The target is gamma-glutamylcyclotransferase from Paraburkholderia.

Target sequence: MTLTTRPDHFLYFAYGSNMCVGRLSAPERAPSTAVICSAYVAGRRLTFDKTSKDGSAKCDCEYTGNATDRVYGVVFEIHGSDKAALDRAEGKGYGYDALDIEVTAPTGPAVMLTYIATNKKAGLRPYDWYKQHVLDGASAANLPGDYISMIAAVESIPDSDDVRSARENAIRC

Starting nanobody sequence: QLQLVESGGGLVQAGGSMRLSCAASRNIFGYVMGWHRQAPGKQRELVAKIMFRAIVYADSVKGRFTISRDNTKNTVYLQMNSLKVEDTAVYYCAASEPFDEEPYWGQGTQVTVSS

All structures and binding effects described here are computed predictions, not experimental measurements.

## Trial 1: glutamate at position 51

The first swap is M to E at position 51, in the binder's CDR2 (numbering is sequential along each chain). M51 rests against target C37, S38 and P106. In this variant, predicted recognition of the target is improved over the start, and it becomes the working design. E51 gives up P106 but stays against C37 and S38, hydrogen bonding to the backbone and side chain of S38. Satisfying these polar groups on a target strand probably outweighs the contacts lost, including that of binder F29 with target A140.

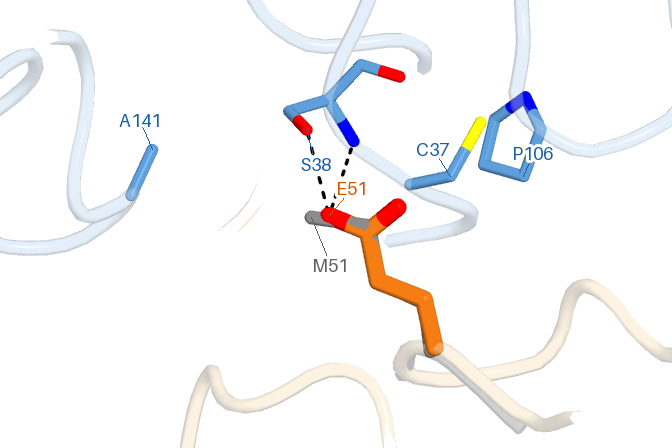
M to E at position 51, with the old side chain in gray, the new one in orange, and target C37, S38, P106 and A141 in blue. Throughout, dashed lines are the polar contacts of just the one model drawn; the text goes by what most predictions agree on, which may be fewer bonds.

## Trial 2: phenylalanine at position 30

In CDR1, the swap is G to F at position 30, where the glycine backbone hydrogen bonds to target N142. The variant shows poorer predicted binding and is set aside. F30 lies against target A140, and the bond to N142 is gone. A bulky nonpolar ring seems a poor exchange for a polar contact at the end of this target helix.

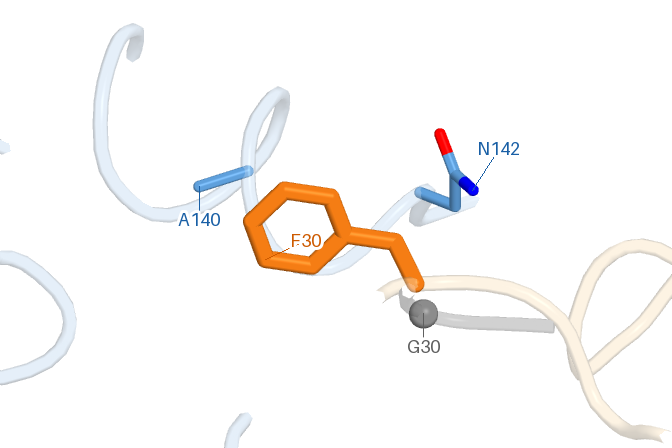
G to F at position 30, beside target A140 and N142.

## Trial 3: leucine at position 52

The swap of F to L at position 52 replaces a CDR2 ring that covers target V35 and I36. It seems to diminish predicted affinity sharply, so F52 stays. L52 touches target I36 and C37 but not V35, and binder A54 loses its backbone hydrogen bond to I36. A branched aliphatic group may lack the broad, flat face needed to seat the loop on this strand.

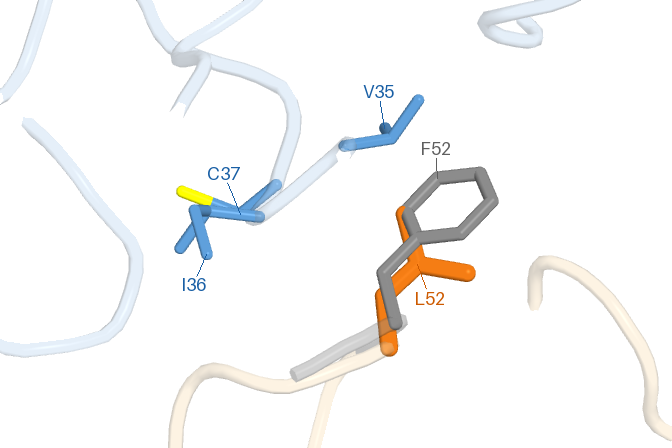
F to L at position 52, with target V35, I36 and C37.

## Trial 4: tyrosine at position 49

The next swap is K to Y at position 49 in CDR2. In the working design, K49 only grazes target P106. Modelled recognition is poorer with tyrosine, and lysine is retained. Y49 forms a hydrogen bond to the P106 backbone, so the local contacts do not explain the decline.

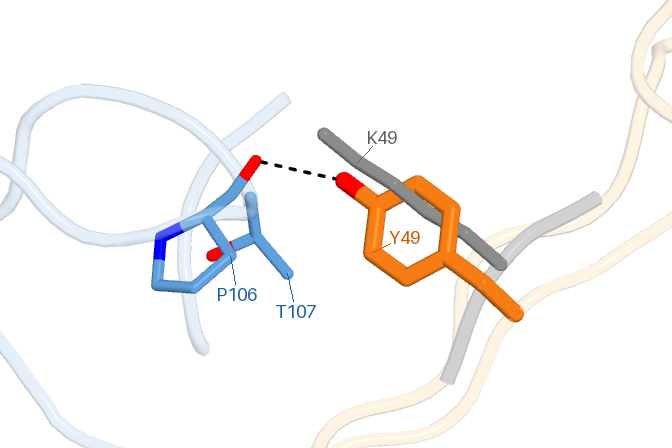
K to Y at position 49, near target P106 and T107.

## Trial 5: tryptophan at position 99

In CDR3, F to W at position 99 enlarges a ring nestled among target S38, A39, Y40, Y72 and P144. The variant shows much poorer predicted binding and is dropped. W99 keeps these neighbors, reaches target L143 and hydrogen bonds to S38, while binder P98 loses its hold on S38. The indole may be too large to fit without disturbing the loop, despite the added contacts.

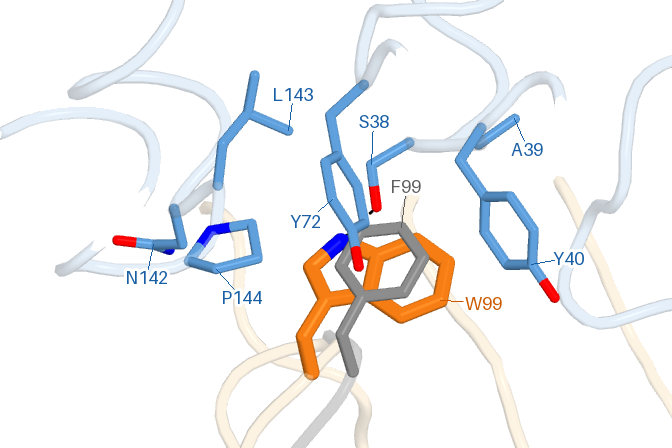
F to W at position 99, among target S38, A39, Y40, Y72, L143 and P144.

## Trial 6: methionine at position 52

With F to M at position 52, a flexible chain replaces the ring lying on target V35 and I36. The swap is predicted to diminish affinity greatly and is not kept. M52 touches both residues and also target C37 and A141, so the contacts alone do not account for the loss. The rigidity and shape of a ring may matter more here than hydrophobicity alone.

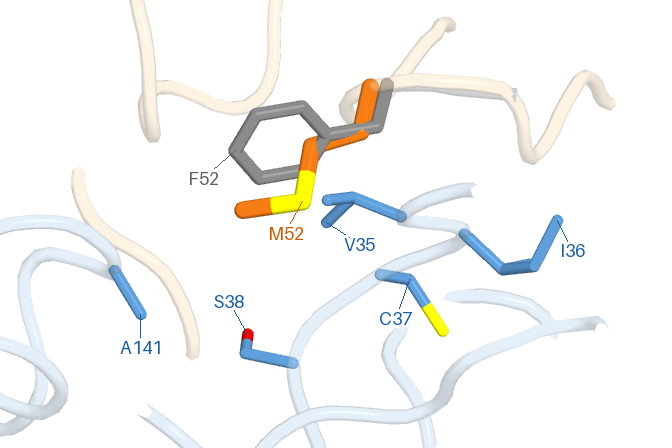
F to M at position 52, with target V35, I36, C37, S38 and A141.

## Trial 7: asparagine at position 57

The swap of Y to N at position 57 alters a CDR2 residue that merely brushes target M1. Predicted recognition is about equal to that of the working design, which keeps Y57. N57 has no lasting contact with the target, suggesting that this position contributes little to the interface.

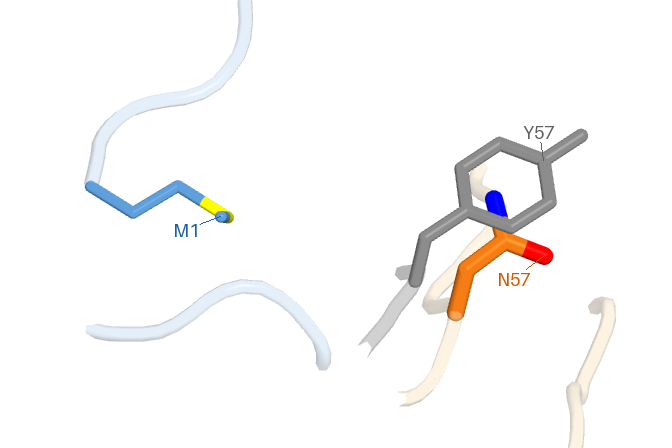
Y to N at position 57, with target M1.

## Trial 8: serine at position 98

In CDR3, P to S at position 98 removes a proline that sits against target S38 and N142. The variant shows poorer computed binding, and proline stays. S98 only skims target N142 and P144, while binder F99 leaves target S38, Y72 and P144 for T104 and A105. Proline restricts the backbone, and here it probably holds the neighboring ring in place.

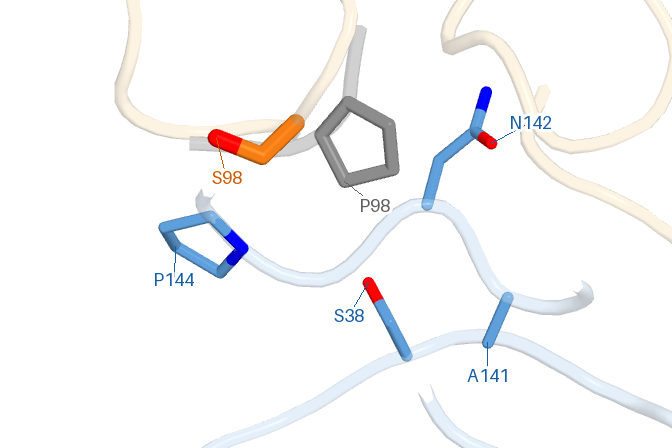
P to S at position 98, near target S38, A141, N142 and P144.

## Trial 9: phenylalanine at position 55

The swap is I to F at position 55, a CDR2 site in marginal contact with target T107. It seems to leave predicted affinity intact and is not carried forward. F55 is similarly remote from T107, so the larger side chain probably finds little to engage. New contacts nearby, such as binder V32 with target P106, bring no net benefit.

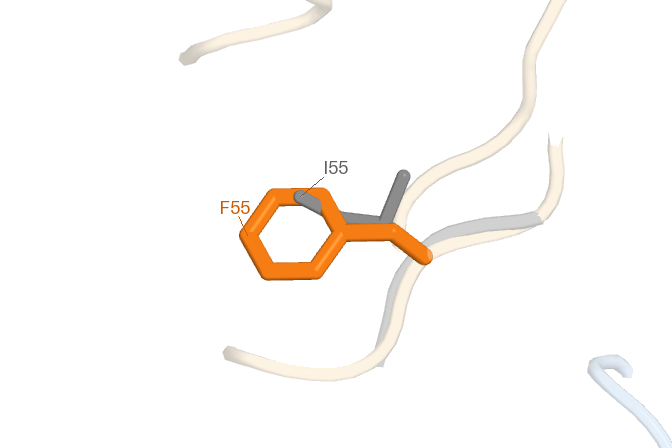
I to F at position 55, with no target residue close enough to be drawn.

## Trial 10: leucine at position 51

The swap of E to L at position 51 removes the glutamate that touches target C37 and hydrogen bonds to S38. Predicted recognition is poorer than in the working design, so E51 remains. L51 meets target M1, C37 and P106, and the binder shifts: its F29 settles on target V35 to C37, and its G30 loses the bond to target N142. Leucine's side chain cannot hydrogen bond, which supports the view that the bonds to S38 help fix the binder's orientation.

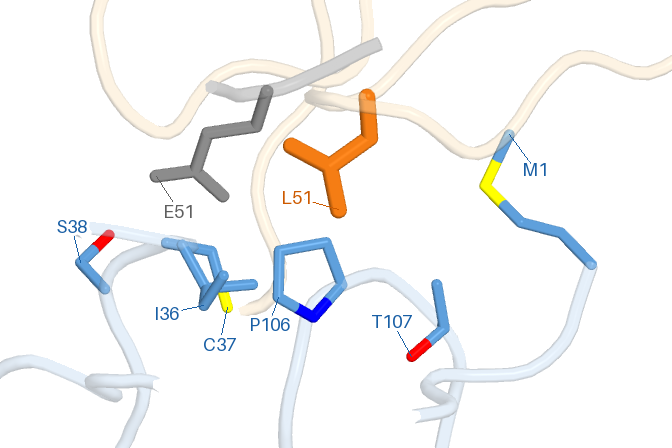
E to L at position 51, with target M1, C37, S38 and P106.

## Trial 11: tyrosine at position 53

In CDR2, the swap is R to Y at position 53. R53 leans on target A34 and I36 and pairs with the I36 backbone, but lies near the like charge of target R6. The variant shows poorer predicted binding and is discarded. Y53 preserves only the backbone hydrogen bond. The packing of arginine's long chain appears to be worth more than relief from the repulsion.

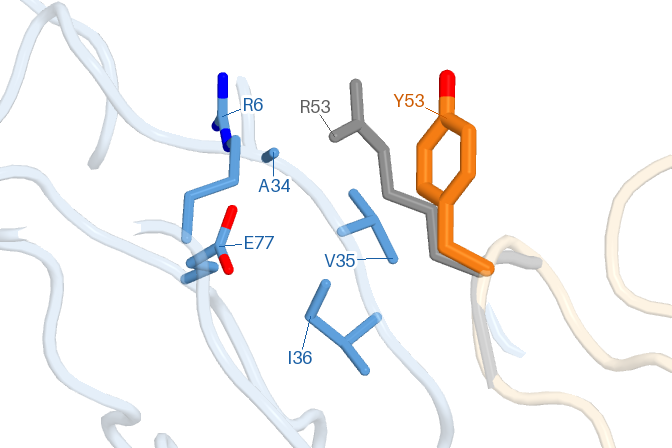
R to Y at position 53, with target R6, A34, V35, I36 and E77.

## Trial 12: glycine at position 52

With F to G at position 52, the side chain covering target V35 and I36 is removed altogether. The swap seems to diminish modelled affinity severely, and the working design is unchanged. The variant cannot be placed reliably on the target, so no new contacts can be described. Lost packing and a more flexible backbone may both contribute.

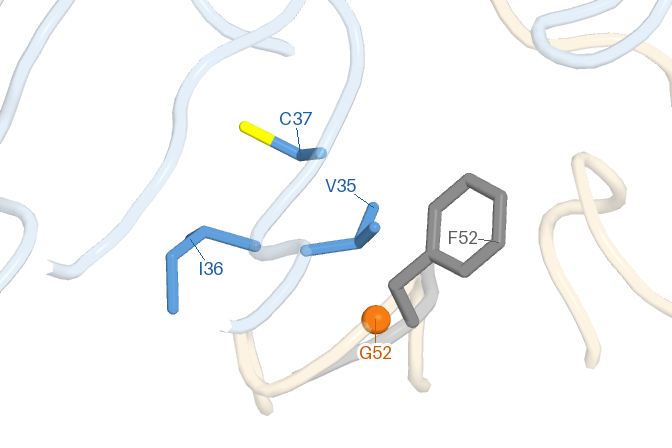
F to G at position 52, with target V35, I36 and C37.

## Trial 13: tyrosine at position 52

The swap of F to Y at position 52 adds a hydroxyl to the ring on target V35 and I36. Predicted recognition roughly matches that of the working design, which retains F52. Y52 keeps both contacts and adds target C37. Set beside leucine, methionine and glycine, this result points to the aromatic ring as the feature that matters.

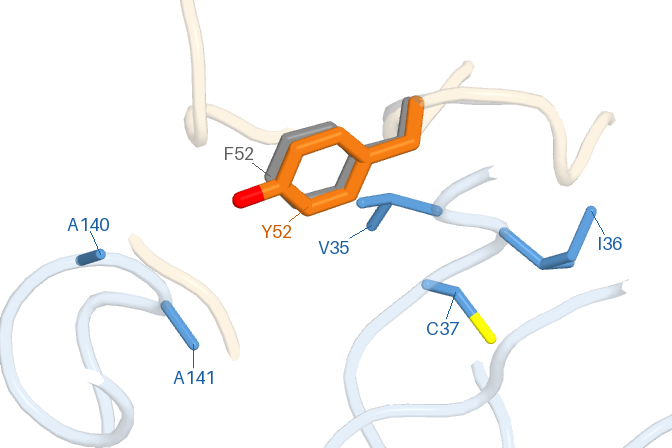
F to Y at position 52, with target V35, I36, C37, A140 and A141.

## Trial 14: glutamine at position 30

The swap of G to Q at position 30 adds an amide side chain where the binder backbone bonds to target N142. The variant shows essentially unchanged predicted binding and is not adopted. Q30 hydrogen bonds to the backbone of target S139 and A140 and touches A140 and N142, but the original backbone bond disappears. That loss, with the cost of ordering a long side chain, may cancel the gains.

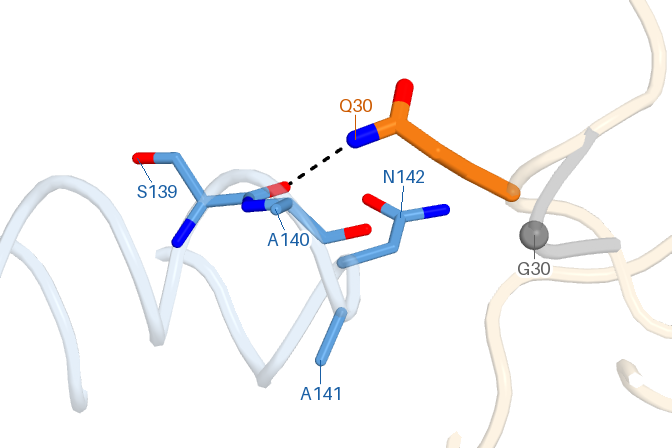
G to Q at position 30, beside target S139, A140, A141 and N142.

## Trial 15: tyrosine at position 99

The swap is F to Y at position 99, whose ring contacts target S38, A39, Y40, Y72 and P144. It is expected to leave affinity about intact, and F99 stays. Y99 retains most of the packing and hydrogen bonds to S38 and the A39 backbone, while binder P98 loses contact with S38. The site seems to accept a single ring, with the new bonds perhaps only repaying the cost of burying a hydroxyl.

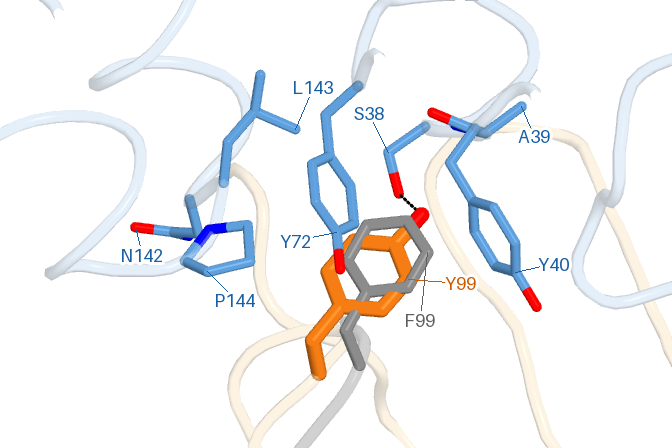
F to Y at position 99, among target S38, A39, Y40, Y72 and P144.

## Trial 16: lysine at position 97

In CDR3, E to K at position 97 reverses the charge of a residue with no persistent target contact. Predicted recognition is improved, and the variant becomes the working design. K97 lies against target N142, in the loop that binder P98 also touches. This added packing may explain the gain; no salt bridge appears, so the role of charge is uncertain.

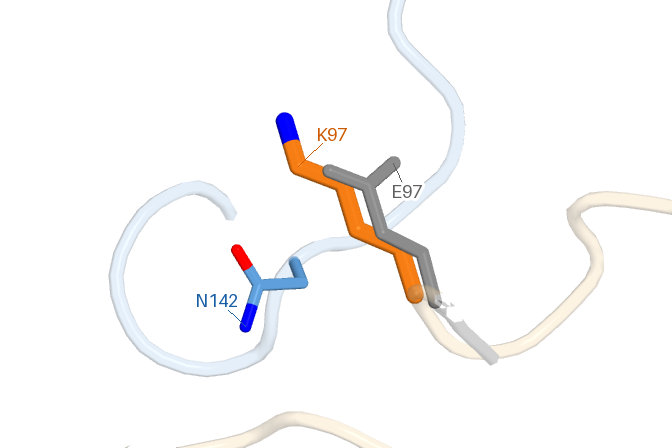
E to K at position 97, with target N142.

## Trial 17: asparagine at position 30

The swap of G to N at position 30 replaces the glycine whose backbone bonds to target N142. The variant shows better predicted binding and is carried forward. N30 keeps that bond, adds hydrogen bonds to the N142 side chain and the backbone of target S139 and A140, and rests against A140 and N142. Shorter than glutamine, asparagine seems able to reach the end of the helix without drawing its own backbone away.

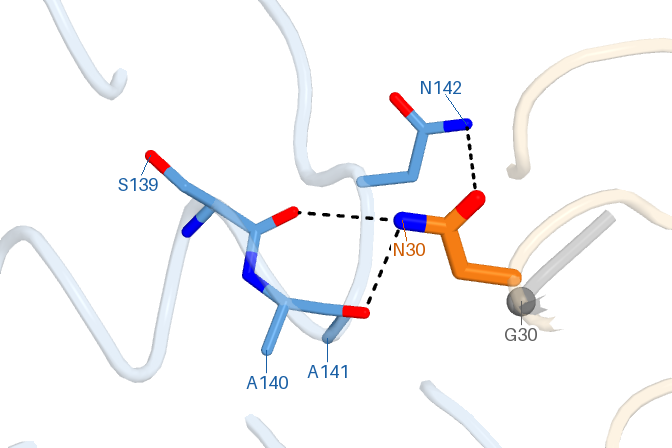
G to N at position 30, beside target S139, A140, A141 and N142.

## What the predictions favor

The best design of the series combines M to E at position 51, E to K at position 97 and G to N at position 30. Its predicted binding is far better than that of the start, and its interface is modelled with confidence.

Final sequence: QLQLVESGGGLVQAGGSMRLSCAASRNIFNYVMGWHRQAPGKQRELVAKIEFRAIVYADSVKGRFTISRDNTKNTVYLQMNSLKVEDTAVYYCAASKPFDEEPYWGQGTQVTVSS

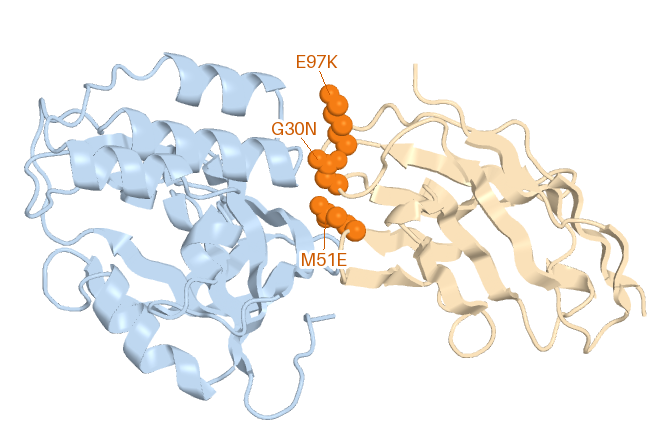
The final complex, with the target in pale blue, the binder in pale orange and the side chains that differ from the start as orange spheres.

The predictions favor a binder that engages both the target strand from V35 to Y40 and the helix end and loop around target N142. Along the strand, binder R53 and A54 pair with the backbone of target I36, an aromatic F or Y at position 52 covers the hydrophobic surface, and glutamate at position 51 hydrogen bonds to target S38. In CDR3, F or Y at position 99 fits among target Y40, Y72 and P144, apparently positioned by binder P98. Near target N142, the preferred residues are asparagine at position 30 and lysine at position 97.

The predictions disfavor losing the ring at position 52, enlarging position 99 to tryptophan, and placing nonpolar leucine at 51 or phenylalanine at 30. Serine at 98 and tyrosine at 49 or 53 also fare worse, whereas the peripheral positions 55 and 57 tolerate the swaps tried. Additional contacts appear to help only when the side chain also suits the shape and polarity of its site.